Student: The target is a putative DNA polymerase III subunit epsilon from Negativicutes.

Target sequence: MMNFAAIDFETATGCRNSACSVAVTAVEDGQMKDVYYTLIQPPMNKYNYFNVQIHGITPQDTKNAPTFAEIWPELKSHLEGRIVVAHNARFDMSVLSACLATEGLAAPDFSYCDTVAIARKAWPFLENHKLDTVGTHLHIDFQHHNAMDDARTCAAIPLAAGQELKEDSLESLAKKLGINVCVFGRKGYRR

Starting minibinder: MSLSERFLAEARRIVRRSRRAGGRYDGEYQDALYDAIDAASDALPPDSDDLFGILYLFKIYFH

This is the structural model for those sequences.
């Protein structure tokens, strides 16, 4: 039975440490569960206009939101000891790494894998491997601007690929597909 | 043009081509996008803002 966590960050500016929301969907024994969502007050509560246009989160939304340091203990509890997935995972890992470094917090113990890479191998015939294209293939009804829906759709990718390829763990699925499972916090993302 | 500026320009070019294809099968554009992120990741420091700008462009593309 598959066990992993899917994470999705939104960012307020072009700065790596500018997380303004995070969503986590856990998969425990093949069962998907929304376990965590919070807004985060980014540094100086500063936003670029373009980022607001993408995700709809504004300075007003986060003026009283917790900081990354304040949400980290609970977020850590959902990631540590697991494989973590994200769609275009290098982005989310870069955000997490920068937020931890800014706050002087130690790297947690987890490994990660990219669901774009999984989807490319599992469904090479799709027009592209954007989250909405894969979600439509998997018959998931989701809203583009809902971070929790994005995390759920991301979590569905290893579940569905595992079912199709008869792999009952994320580790065995990644091995079968020839996809790296990387240790978080190591120098160089895939090395 | 700096190395990071060249990688960003290439990534933007690929995304524009993919959008102009109108959602048709774009396996070649997908391969080019993935190759561009790998090349940028190999050439630029992992903690650089310039690499992050490229990663963000692909975050938007894939979402």

All structures and binding outcomes here are computed predictions, not measurements.

What does mutating the binder's serine 48 to tryptophan do to the interaction?

Tutor: It is predicted to loosen it greatly. Ser48 sits in a loop and only grazes the target's Arg16, and with tryptophan the binder has no reliable placement. The loop may not accommodate such bulk, though the contacts don't establish that.

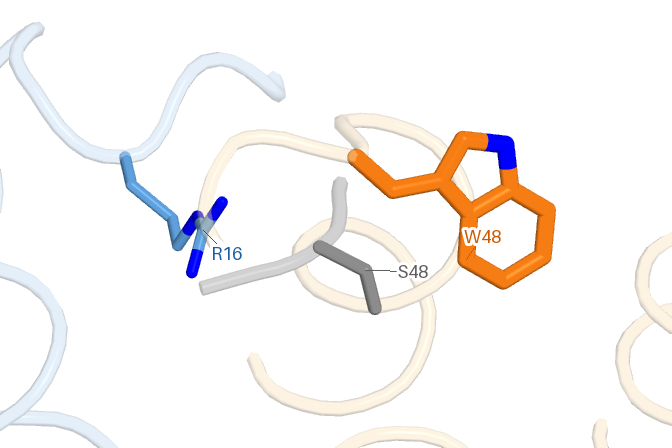
Serine 48 to tryptophan, with the old side chain gray, the new one orange and the target's Arg16 blue. Dashes in these pictures mark polar contacts in a single prediction; a bond that most other predictions lack is treated as absent in the text.

Student: Would you expect tyrosine 34 to arginine to destabilise the complex?

Tutor: No, the complex is likely much more stable, and this variant becomes the current lead. In helix 2, Tyr34 rests against the target's Val116 and Arg120. Arginine keeps both contacts and adds a salt bridge to the target's Asp114, which plausibly outweighs repulsion from Arg120. Other contacts shift too: the binder's Phe58 now meets the target's Asn88 and Val116, while the binder's Lys59 loses its salt bridge to the target's Asp92.

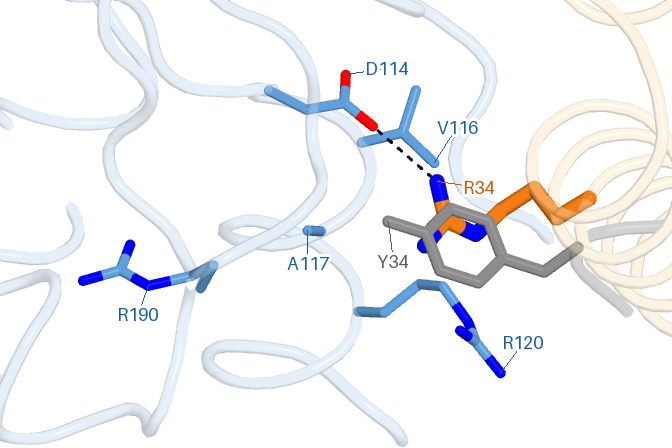
Tyrosine 34 to arginine, with the target's Asp114, Val116 and Arg120.

Student: After aspartate 47 to tyrosine, does binding go down?

Tutor: Yes, predicted binding falls far below the current lead's. Asp47, in a loop, just brushes the target's Arg16. Tyr47 hydrogen-bonds to it through the backbone and lies against the target's Met93, Ser94 and Ser97. These added contacts don't explain the drop.

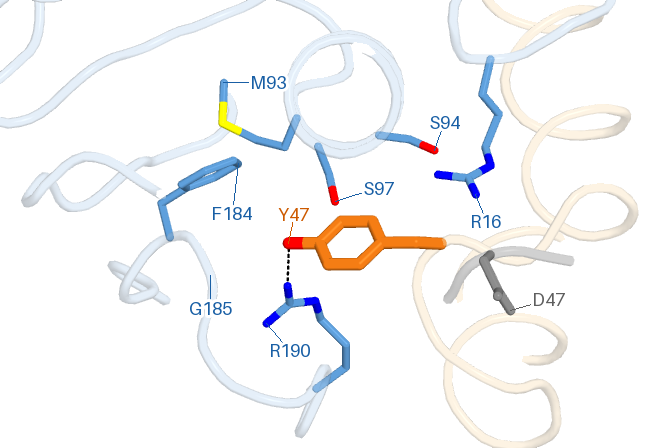
Aspartate 47 to tyrosine, with the target's Arg16, Met93, Ser94 and Ser97.

Student: Does tyrosine 61 to isoleucine strengthen the binder's hold?

Tutor: No, the modelled hold is much weaker, with no dependable bound arrangement. Tyr61 in helix 3 only skims the target's Phe50 and Lys130. Perhaps its ring supports the binder's own structure in a way that branched isoleucine cannot.

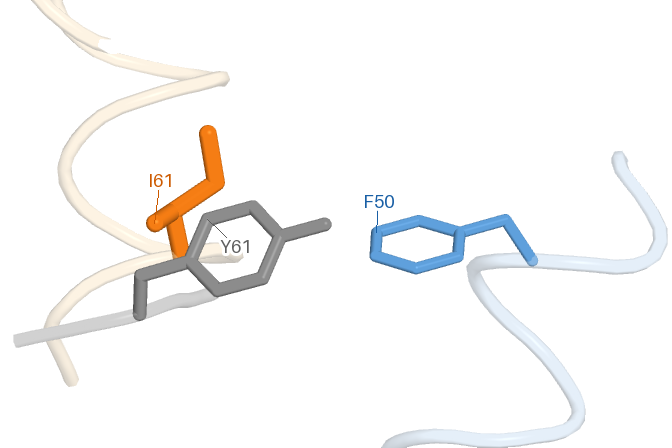
Tyrosine 61 to isoleucine, with the target's Phe50.

Student: Explain what isoleucine 37 to tryptophan does to binding.

Tutor: It severely impairs predicted binding. Ile37 in helix 2 leans on the target's Arg90. Tryptophan keeps that contact and reaches the target's Tyr189, but the binder's Arg34 loses its salt bridge to the target's Asp114. The large ring may disturb this neighbour, one helical turn away.

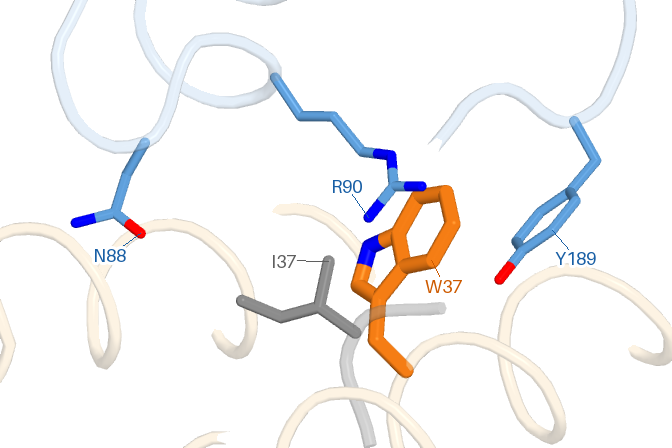
Isoleucine 37 to tryptophan, with the target's Asn88, Arg90 and Tyr189.

Student: What would you expect from leucine 55 to glutamine?

Tutor: Expect much weaker binding. Leu55 in helix 3 nestles against the target's Arg90 and Phe91, and its backbone hydrogen-bonds to the target's Asn88. With glutamine, no convincing complex emerges. A polar amide is probably a poor substitute for leucine beside that aromatic ring.

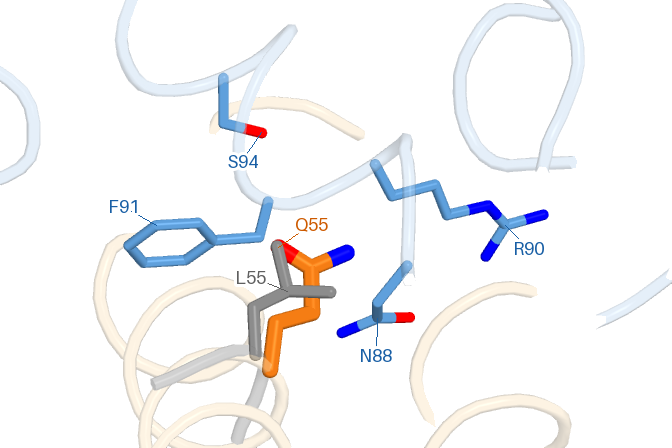
Leucine 55 to glutamine, with the target's Asn88, Arg90 and Phe91.

Student: What does phenylalanine 62 to aspartate do to the interaction?

Tutor: It loosens the modelled interaction considerably. In the current lead, Phe62 in helix 3 has only slight contact with the target's Lys130. Aspartate makes hydrogen bonds to the target's Asn88 and, backbone to backbone, Leu131. However, the binder's Leu55 loses its own bond to that asparagine, and the binder's Arg34 leaves the target's Val116. The new polar contacts apparently don't compensate.

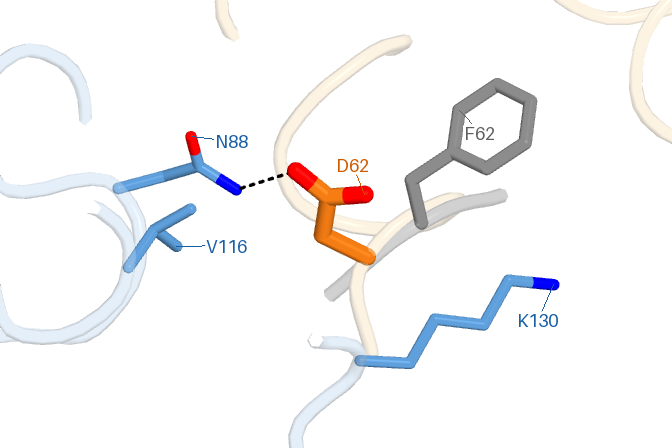
Phenylalanine 62 to aspartate, with the target's Asn88, Val116 and Lys130.

Student: Would lysine 59 to tyrosine destabilise the complex?

Tutor: Yes, it is predicted to be far less stable. Lys59 in helix 3 forms salt bridges with the target's Asp8 and Glu10, bonds to its Phe9 backbone and lies along its Phe91. Tyrosine still touches that ring and hydrogen-bonds to the target's Glu10 and Thr11 backbone. It is uncharged, though, and this acidic patch seems to need a positive partner.

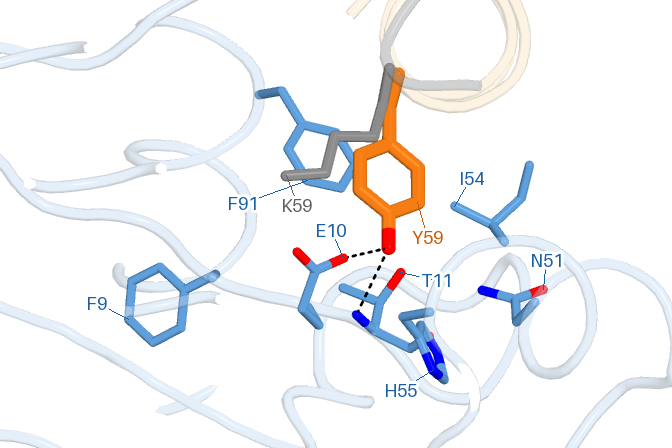
Lysine 59 to tyrosine, with the target's Phe9, Glu10, Thr11 and Phe91.

Student: Does binding drop after isoleucine 37 to arginine?

Tutor: Yes, computed binding drops steeply. Where isoleucine rests on the target's Arg90, arginine puts one positive charge beside another, so repulsion is a likely contributor. As with tryptophan here, the binder's Arg34 also loses its bridge to the target's Asp114, suggesting a shared cause.

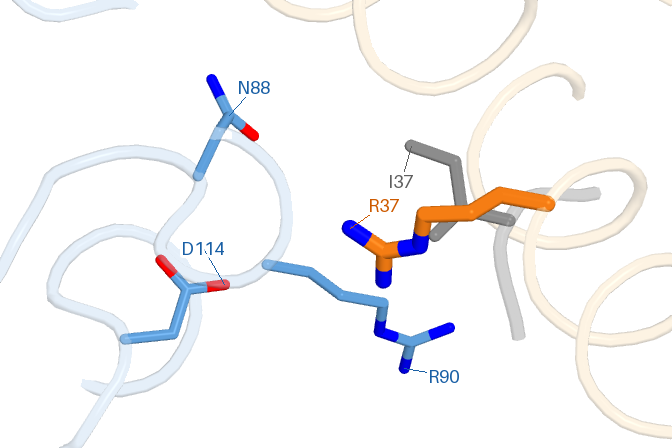
Isoleucine 37 to arginine, with the target's Asn88, Arg90 and Asp114.

Student: Does phenylalanine 58 to glutamine give the binder a firmer grip?

Tutor: No, the predicted grip is far weaker. Phe58 in helix 3 covers the target's Asn88 and Val116, whereas the glutamine variant cannot be placed with any certainty. The smaller, polar side chain probably cannot replace the ring's broad nonpolar surface.

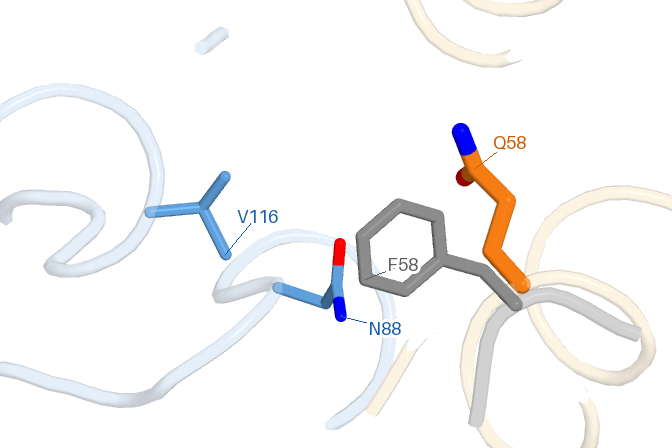
Phenylalanine 58 to glutamine, with the target's Asn88 and Val116.

Student: How does leucine 3 to glutamate affect binding?

Tutor: It enhances predicted binding, so this variant, which also carries Arg34, becomes the current lead. Position 3 is in helix 1, where neither side chain consistently touches the target, so contacts don't explain the gain. Glutamate often suits the start of a helix, but that is only a possible reason.

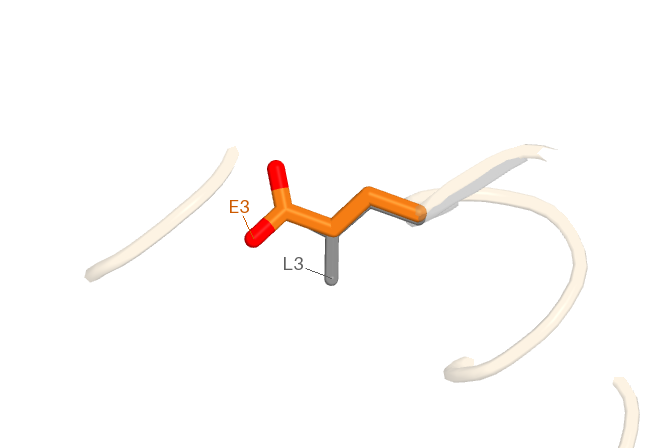
Leucine 3 to glutamate, with no target residue close enough to draw.

Student: What should I expect from alanine 36 to leucine?

Tutor: Expect roughly unchanged binding, so the current lead stays. Neither residue at this helix 2 position makes lasting contact with the target, which may be why the extra bulk is tolerated. The binder's Arg34 comes near the target's like-charged Arg90, without evident cost.

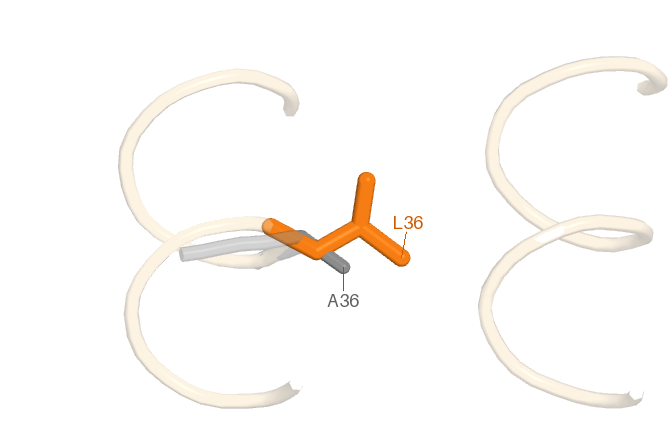
Alanine 36 to leucine, with no target residue near enough to show.

Student: Say what lysine 59 to phenylalanine does to the interaction.

Tutor: The computed interaction becomes much looser. Phenylalanine settles against the target's Ile54 and Phe91, but gives up lysine's salt bridges to the target's Asp8 and Glu10 and the bond to its Phe9 backbone. Both aromatic replacements fare poorly, which points again to the missing charge.

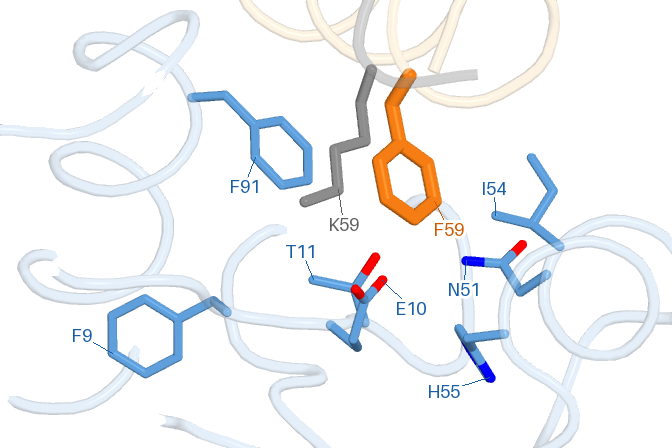
Lysine 59 to phenylalanine, with the target's Phe9, Glu10, Ile54 and Phe91.

Student: Would you expect glycine 53 to alanine to make the complex less stable?

Tutor: No, stability likely stays about the same, and the mutation is not kept. Neither residue steadily engages the target from this spot in helix 3. Alanine generally suits helices better than glycine, but no clear benefit appears here.

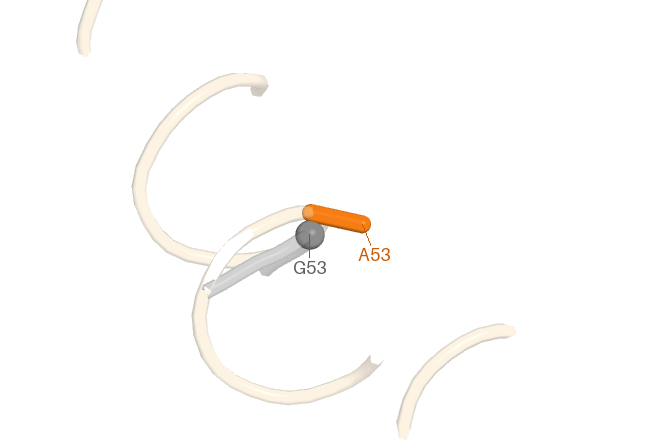
Glycine 53 to alanine, with no target residue within drawing range.

Student: With glycine 27 to aspartate, does binding decrease?

Tutor: Yes, predicted binding decreases sharply. Gly27 in helix 2 lightly touches the target's Glu127 and Asn128. Aspartate presses against both, with a backbone hydrogen bond to Glu127, and may pay for bringing two acids together. The binder's Asp26 and His63 also lose their packing against the target's Lys130 and Leu131, respectively.

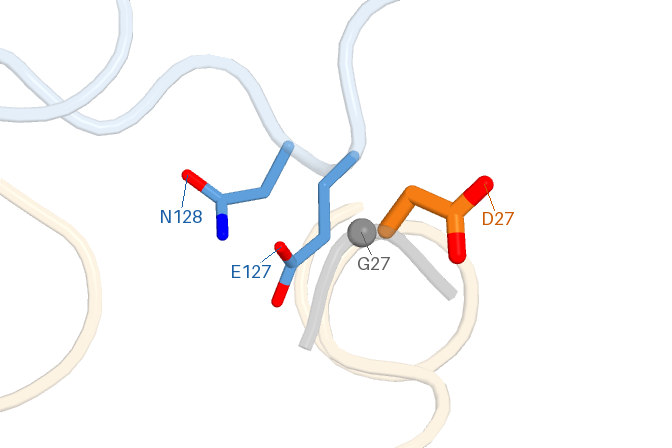
Glycine 27 to aspartate, with the target's Glu127 and Asn128.

Student: Does serine 48 to aspartate strengthen the hold on the target?

Tutor: No, modelled binding stays roughly level, and the current lead stands. Neither loop residue keeps a regular contact with the target. Since aspartate is tolerated, tryptophan's problem here may be its size or nonpolar character.

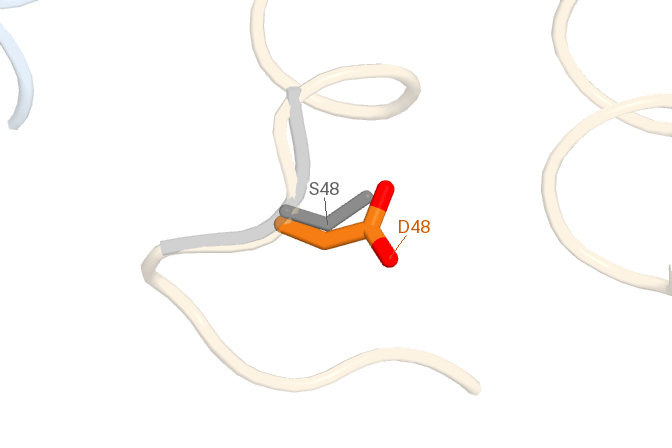
Serine 48 to aspartate, with no target residue close enough to appear.

Student: Which design is best overall?

Tutor: The one combining tyrosine 34 to arginine with leucine 3 to glutamate. It is predicted to bind far better than the starting design, and its interface is modelled with confidence.

Its sequence: MSESERFLAEARRIVRRSRRAGGRYDGEYQDALRDAIDAASDALPPDSDDLFGILYLFKIYFH

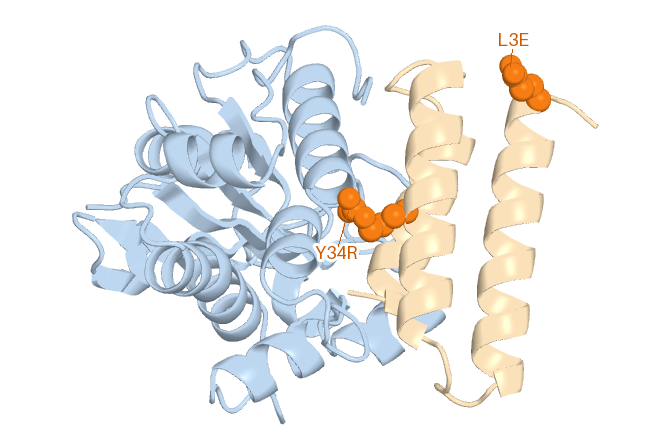
The whole final complex, with the target pale blue, the binder pale orange and the side chains that differ from the start as orange spheres.

Student: What does this target want from a binder?

Tutor: In helix 3, the predictions favor a positive Lys59 for the target's Asp8 and Glu10, surrounded by nonpolar side chains. The binder's Phe52 and Leu55 meet the target's Phe91, Phe58 meets the target's Val116, and Ile60 meets the target's Phe50 and Ile54. The binder's Tyr56 and His63 add hydrogen bonds to the target's Asn51 and His87 backbone.

In helix 2, they favor complementary charges: the binder's Asp26, Asp31, Arg34 and Asp38 pair with the target's Lys130, Arg120, Asp114 and Arg90, respectively. Away from the interface, they favor glutamate at binder position 3.

They disfavor glutamine at binder positions 55 and 58, aromatics at 59, tryptophan or arginine at 37, aspartate at 27, and large rings at 47 or 48. They also favor keeping the binder's Tyr61 and Phe62, even though these make little direct contact with the target.